# A helical minibinder against a DUF7832 domain

A leucine near the end of the target's last helix offered a greasy handhold in a surface otherwise rich in acidic side chains. The target was a DUF7832 domain-containing protein from Akanthomyces, possibly a single domain of it.

Target sequence: MIAIDKASWHSGAADFPADLDPQAGGTHIGFLLTWLINSNLMSDTFDSAAIADVEARRKTGREILFDVCDYTLKNEDLSEVGKKFVEDYYNADDRDKSGNNWYLDNYERTLADDLPSMYHVEDSWENYDLIEPVIDAAYDHWRLSD

Starting binder: GEIEELREEMKEITAIKRRLFRLINILRKLEKKLERDGSDDAKKLLKRVRKLIKIIKEVIFRLLKVYYAILREYVEEKKRRRRRRKKQ

Folding the sequences together gives this model.
């Protein structure tokens, strides 16, 4: 079991805004989880009811992250393709895999450039709809690299 | 509206990209069969299959460039609407 990211790593950090609910540390993880679910990149063993809830927009990916995943997105939650994509895409800022197309950088530029921090992004379907095509384009670009 | 038009354009390009990725998958399977064959005829066809995969990847890459341009405009328009709501 290898953690990709955990909400408490952010909400527990010294630079986490004091005015925000700790759940704000998981919004970016939840949006990626939503995209992974909608793209069929989850493990066959992942909670099928959680998948259905996100696909129907009954629950956000952040809600699933907390309700089902114990605040943690893990490699074992993903399919083999999903695992490799996230490994290359998530936050490899020093690695030369994709030439500046990292999820956390895309997240900040897309959703948070006019906010005090990335954690001030609301967990809303409007924000998901904005980041979704950005993640989708990164995935297509990644697939071209073999 | 304008946002809806941009979203529809992105959907159309995505559908085309998906079809092209499916074609690459088919050609990759053929590539593997030809590699296992190893005959002189199979080697000649293998070169053509690999060239075709390269061409399809180039088409997808150029479609992705167009997609990024549309996406940039879509994101900017969404941000403009959000800023107006906050100031209202």
């Amino acid at each position: 079991m290898i953690a990709i990211d955990k909400a408490s790593w952010h909400s527990g950090a010294a630079d986490f805004p004091a005015d925000l609910d700790p759940q704000a540390g998981g919004t970016h993880i939840g949006f990626l989880l939503t995209w992974l679910i909608n793209s069929n990149l989850m493990s066959d063993t992942f909670d099928s009811a959680a998948i259905a809830d996100v696909e129907a927009r009954r629950k956000t990916g952040r809600e699933i992250l907390f309700d089902v995943c114990d605040y943690t997105l893990k490699n074992e939650d993903l399919s083999e393709v999903g695992k490799k994509f996230v490994e290359d895409y998530y936050n490899a800022d020093d690695r030369d895999k994709s030439g500046n197309n990292w999820y956390l950088d895309n997240y900040e530029r897309t959703l948070a450039d006019d906010l005090p921090s990335m954690y001030h992004v609301e967990d809303s379907w409007e924000n998901y709809d904005l980041i979704e095509p950005v993640i989708d384009a990164a995935y297509d670009h990644w697939r071209l690299s073999d | 509206g304008e946002i809806e038009e941009l979203r529809e354009e992105m959907k159309e390009i995505t559908a085309i990209k998906r079809r092209l990725f499916r074609l690459i998958n088919i050609l990759r399977k053929l590539e593997k069969k030809l590699e296992r064959d190893g005959s002189d005829d199979a080697k000649k066809l293998l070169k053509r299959v690999r060239k075709l995969i390269k061409i399809i990847k180039e088409v997808i890459f150029r479609l992705l460039k167009v997609y990024y341009a549309i996406l940039r405009e879509y994101v900017e328009e969404k941000k403009r609407r959000r800023r107006r709501r906050k100031k209202q």

That leucine was L144. In the starting complex it was met by F21 from the binder's first helix and by K57, I60 and F61 from its second. The second helix continued past the target's A137, V134 and L130, ending in basic residues near D113 and E126. The binder had 88 residues, so all higher numbers belong to the target.

Every structure and every effect on binding described here was computed, and none was measured. Each design was made from, and compared with, the best sequence up to that point, called the parent sequence.

## 1. Y67→F, L71→M and Y74→K

Together, these changes in the second helix were predicted to weaken binding greatly. F67 extended its reach from A137 to P133 and V134, but M71 lost the contact leucine had made with P133. K74 only grazed T110, whereas tyrosine had rested against L130. The binder shifted, and its V75 and K78 also left L130. Uncovering that hydrophobic residue may have been costly, though no single change could be blamed.

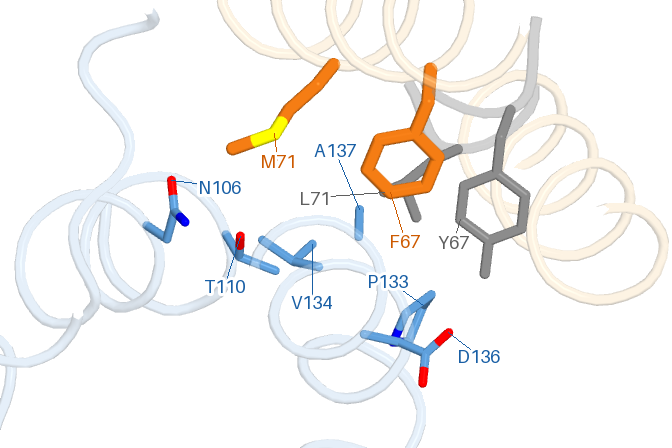
Y67→F and L71→M near the target's P133, V134 and A137, with old side chains in gray, new ones in orange and target residues in blue. In every panel, a dashed line is a polar contact in that particular model; a bond that most other predictions lack is treated as absent in the text.

## 2. I60→F

This change was expected to hurt. Isoleucine had leaned on L144, and the larger ring touched both L144 and D140. However, the binder's L64 lost D140, and its Y74 and V75 lost L130. The added bulk probably disturbed the fit farther along the second helix.

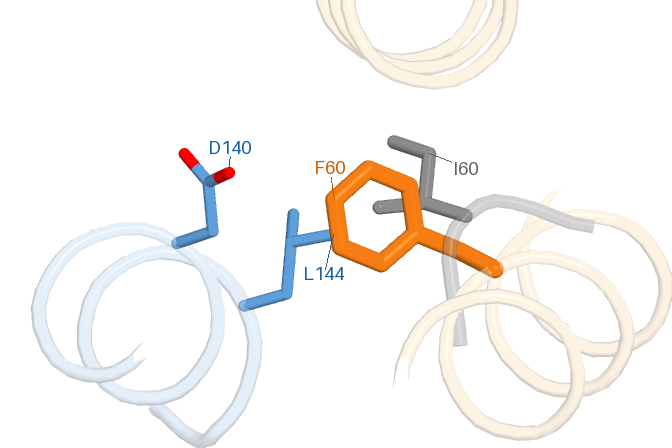
I60→F beside the target's D140 and L144.

## 3. K79→D

Reversing this charge, late in the second helix, was predicted to be damaging. Lysine had formed a salt bridge with D113, hydrogen-bonded to the backbone of R109 and lain against T110. Aspartate, short and of the same charge as D113, kept none of these contacts. The binder's neighboring V75 and R82 also let go, suggesting that the lysine helped secure this end of the helix.

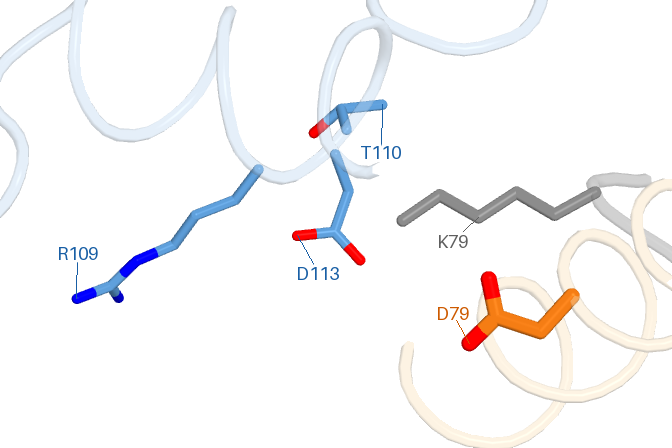
K79→D with the target's R109, T110 and D113.

## 4. F21→R, Y67→F and R82→W

The combination was predicted to be severely damaging. In the parent sequence, F21 had covered D140, R143 and L144, Y67 had met A137, and R82 had hydrogen-bonded to N127. The new binder could not be placed reliably, so its contacts were unknown. An arginine beside the target's R143 and L144 was one plausible liability.

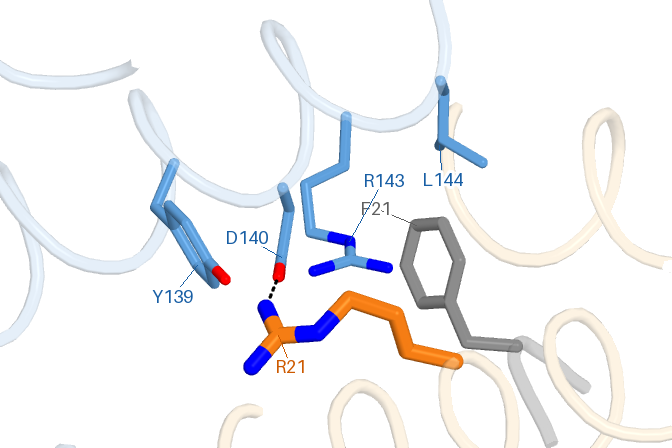
F21→R near the target's Y139, D140, R143 and L144.

## 5. K57→L, I60→N and Y68→V

A large loss of binding was predicted for this design. K57 and I60 had both flanked L144, with K57 also pairing with D146, while Y68 had lain over A137. No trustworthy binding arrangement emerged. Removing a salt bridge, putting a polar amide beside leucine and shrinking an aromatic residue could each have contributed.

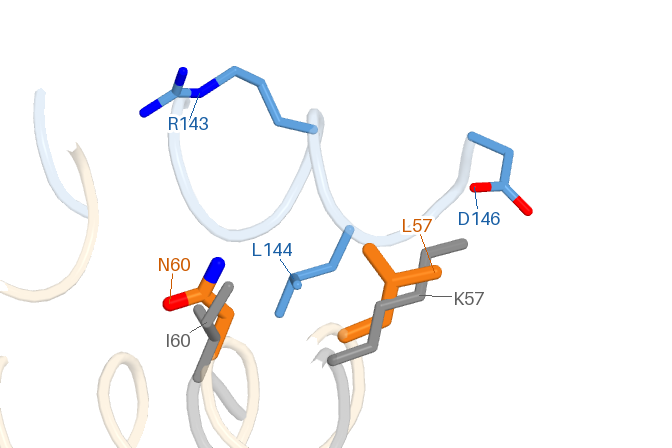
K57→L and I60→N near the target's R143, L144 and D146, with the variant overlaid on the earlier design's pose.

## 6. T14→R

This change in the first helix was predicted to strengthen binding. Threonine had only brushed D136. Arginine lay along that residue and formed salt bridges with both it and E132. Its length and broad, positively charged tip apparently suited acids one helical turn apart. The design became the parent sequence.

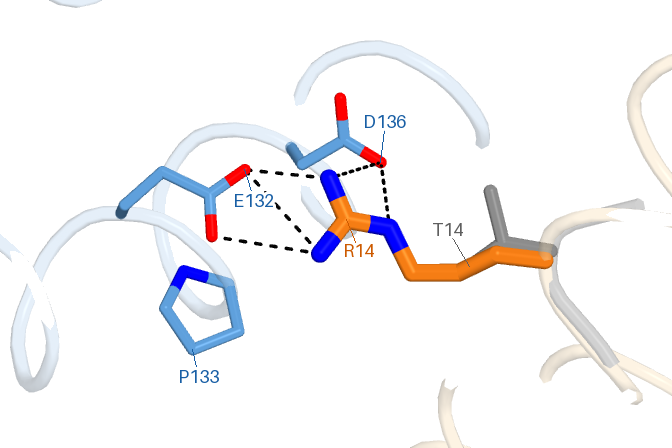
T14→R with the target's E132, P133 and D136.

## 7. K17→I, Y67→S and R82→E

These changes were expected to hurt. I17 still touched D140 but could not reproduce lysine's salt bridge. S67 no longer held A137, and E82 gave up arginine's hydrogen bond to N127. The binder's R14 traded E132 for D140, while its R7 picked up E132. That rearrangement apparently did not repay the losses, whose separate costs remained unknown.

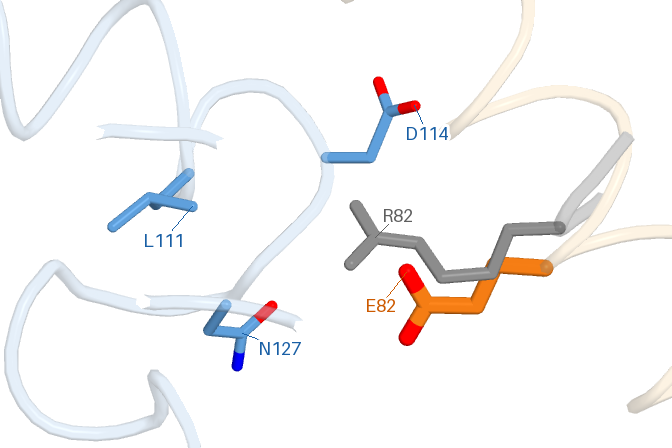
R82→E near the target's L111, D114 and N127.

## 8. F21→R, F61→V and Y68→E

Binding was predicted to weaken sharply with this set. F21 and F61 had met L144 from different helices, and Y68 had touched A137 while hydrogen-bonding to H141. The variant had no dependable modelled position on the target. Replacing these rings with charged or smaller side chains probably stripped away too much nonpolar surface.

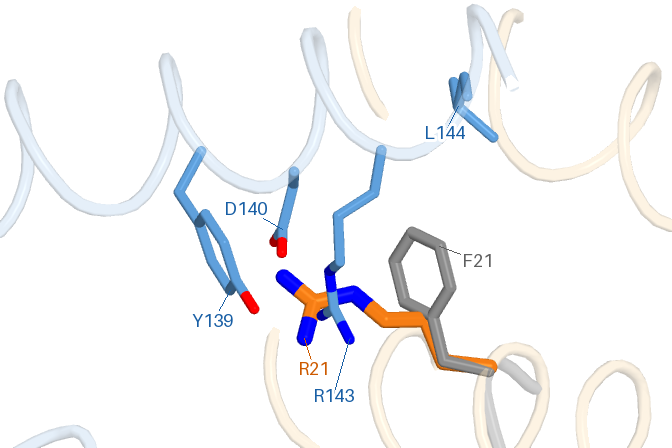
F21→R near the target's Y139, D140, R143 and L144, with the variant superimposed on the earlier design's pose.

## 9. Y67→R

On its own, this change was predicted to be highly damaging. Tyrosine had rested against the small methyl group of A137, and with arginine the binder could no longer be docked with any certainty. Serine at this position, in design 7, had still allowed a defined complex, so losing the ring seemed an incomplete explanation. A long, charged side chain may have been poorly accommodated over this nonpolar spot, despite the acids nearby.

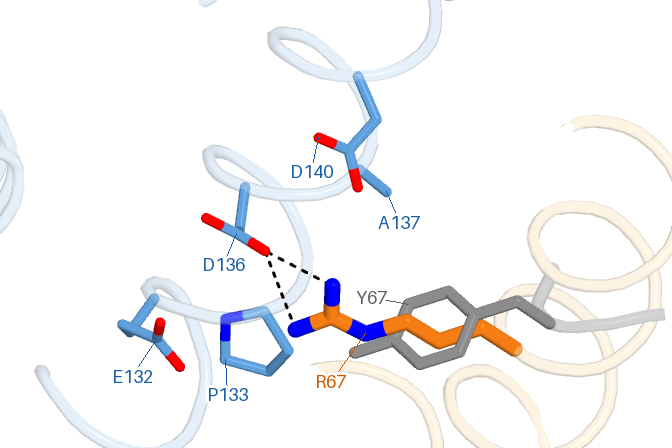
Y67→R with the target's E132, P133, D136, A137 and D140.

## 10. F21→H

Histidine at this first-helix position was expected to hurt considerably. It stayed against R143 and made a hydrogen bond to D140, but lost phenylalanine's contact with L144. The smaller, more polar ring appeared to give up hydrophobic burial that a hydrogen bond could not replace. With no accompanying change, this design showed that position 21 mattered in its own right.

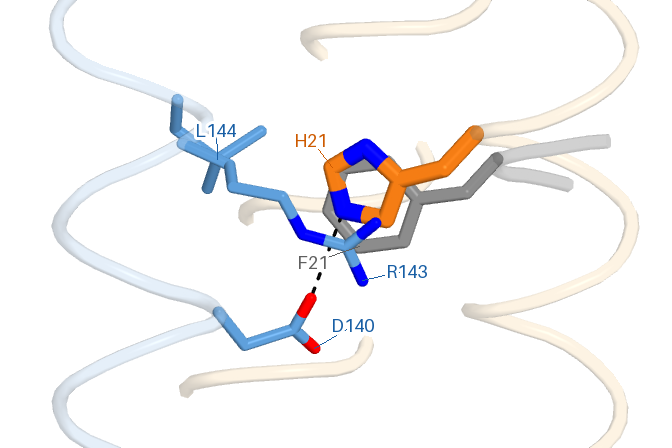
F21→H beside the target's D140, R143 and L144.

## 11. F61→M

This change was predicted to be tolerated, leaving binding about the same. Methionine preserved phenylalanine's contact with L144 and also reached H141. A flexible hydrophobic side chain thus seemed able to stand in for the ring at this point on the second helix. With no clear gain, the parent sequence kept F61.

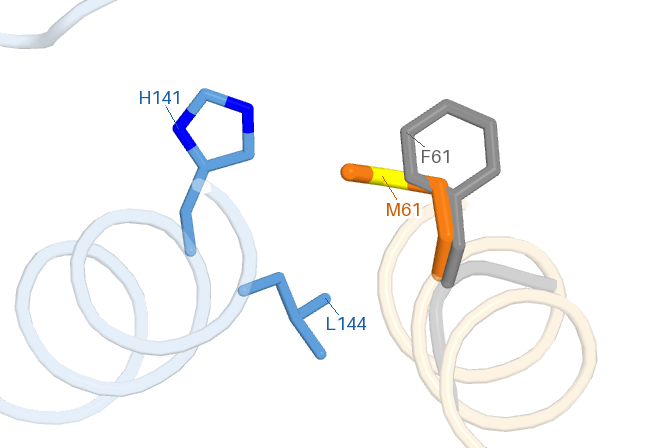
F61→M with the target's H141 and L144.

## 12. F21→R, L64→R and K79→N

The predicted effect was a severe weakening of binding. L64 had nestled among A137, D140 and H141, between F21's hold on L144 and K79's links to R109 and D113. The new contacts could not be read because the binder's placement was uncertain. Putting charges into hydrophobic positions while removing the charge that paired with D113 may have undermined the interface along its length.

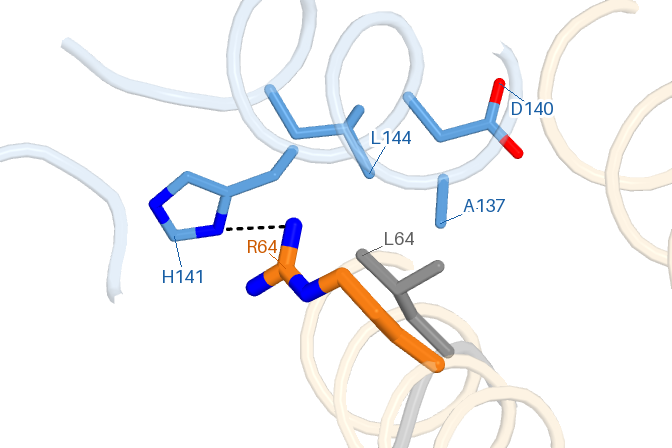
L64→R among the target's A137, D140, H141 and L144.

## 13. R14→K, F61→L and L64→Y

This trio was expected to hurt badly. R14 had bridged E132 and D136, F61 had touched L144, and L64 had fitted against A137, D140 and H141. No credible complex was obtained. Lysine retained the charge and leucine the hydrophobicity of the residues they replaced, so crowding by Y64 was a reasonable suspect, but it was not tested alone.

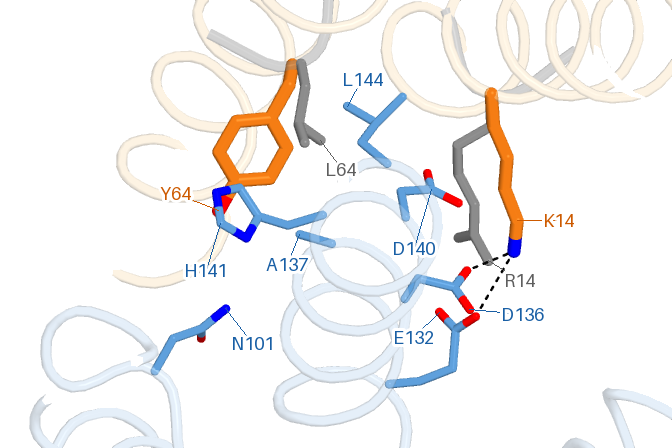
L64→Y and R14→K with the target's E132, D136, A137, D140 and H141.

## 14. R85→K

The exchange was predicted to be neutral. Arginine, near the binder's C terminus, had formed a salt bridge with E126, whereas lysine found no lasting partner. A peripheral ion pair exposed to water often contributes little, which may explain the result. R85 stayed in the parent sequence.

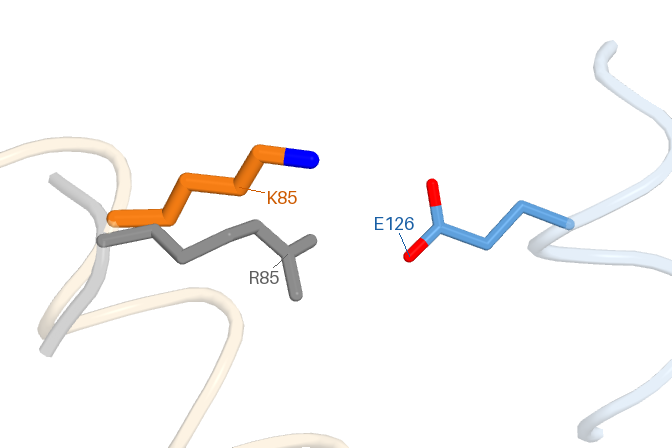
R85→K near the target's E126.

## 15. K11→M, K54→E and V75→I

These changes were predicted to be advantageous. Positions 11 and 54, in the first and second helices, made no sustained contact with the target before or after. I75 kept valine's contact with T110 but lost L130. The contacts therefore did not explain the gain, and an effect on the binder's own helices was only a possibility. All three changes entered the parent sequence.

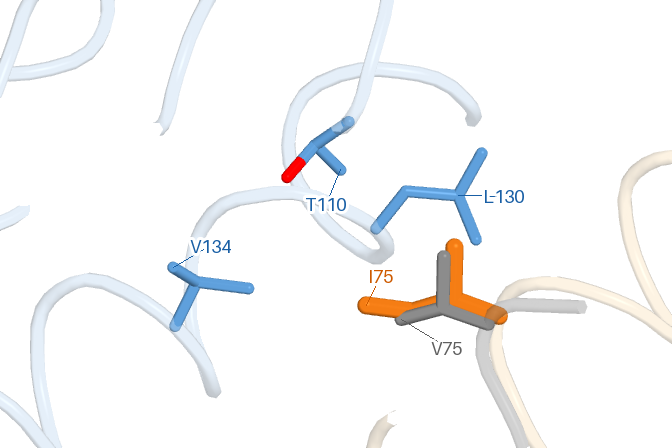
V75→I with the target's T110, L130 and V134.

## 16. K79→P

Proline here was predicted to weaken binding drastically. Lysine's salt bridge with D113 and its hydrogen bonds to the backbone of R109 and T110 all disappeared. Aspartate had also forfeited this anchorage in design 3, but proline lacks the amide hydrogen that a helix needs and may have distorted the binder as well.

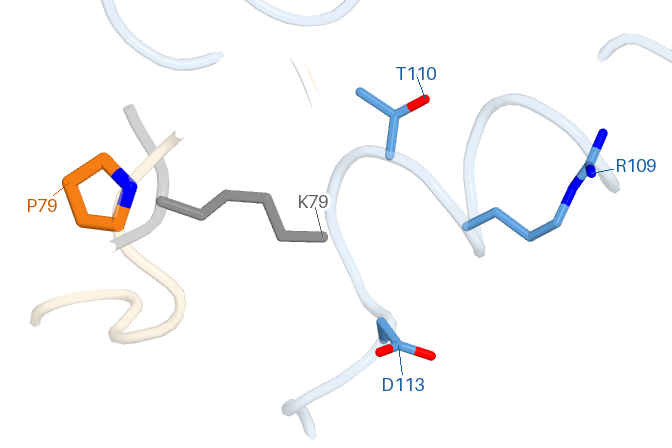
K79→P beside the target's R109, T110 and D113.

## 17. F21→L, N25→D and K79→P

This design was predicted to be strongly damaging to binding. L21 retained L144 but lost phenylalanine's contacts with D140 and R143. Position 25 engaged the target in neither form, and P79 again gave up lysine's polar links. The binder shifted, with its L64 leaving D140. Since proline alone had been so costly, the design said little about leucine at position 21.

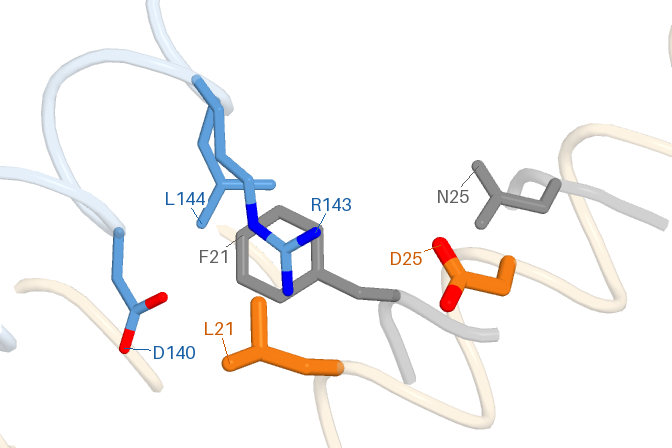
F21→L and N25→D near the target's D140, R143 and L144.

## The best design

Design 15 was the best overall, combining T14→R with K11→M, K54→E and V75→I. It was predicted to bind better than the starting sequence, and its interface was modelled with confidence.

Final binder: GEIEELREEMMEIRAIKRRLFRLINILRKLEKKLERDGSDDAKKLLKRVRKLIEIIKEVIFRLLKVYYAILREYIEEKKRRRRRRKKQ

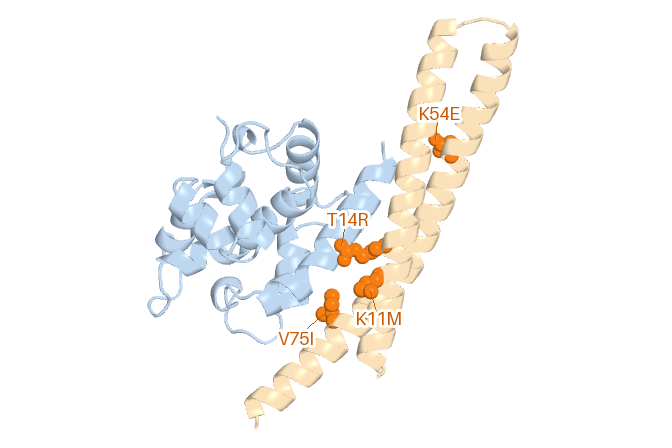
The whole final complex, with the target in pale blue, the binder in pale orange and side chains that differ from the start as orange spheres.

## What this target wants from a binder

The predictions favored a hydrophobic strip laid along the target's last helix. Around L144, this meant phenylalanine at binder position 21, isoleucine in preference to a bulky ring at 60, and phenylalanine or methionine at 61. Tyrosine at 67 covered A137. L64, Y68 and L71 completed the strip from H141 to P133, although they were only ever changed alongside other residues.

At the edges, the predictions favored long basic side chains with specific partners. Arginine at 14 reached E132 and D136, and lysine at 79 joined D113 to the backbone of R109 and T110. K17 and R82 added polar contacts whose individual worth was not established, while the salt bridge from position 85 appeared dispensable.

The changes to avoid, by these predictions, were a polar ring at 21, extra bulk at 60, arginine at 67, and aspartate or proline at 79. Positive charge was expected to help where it could reach the target's acids while leaving the hydrophobic strip intact.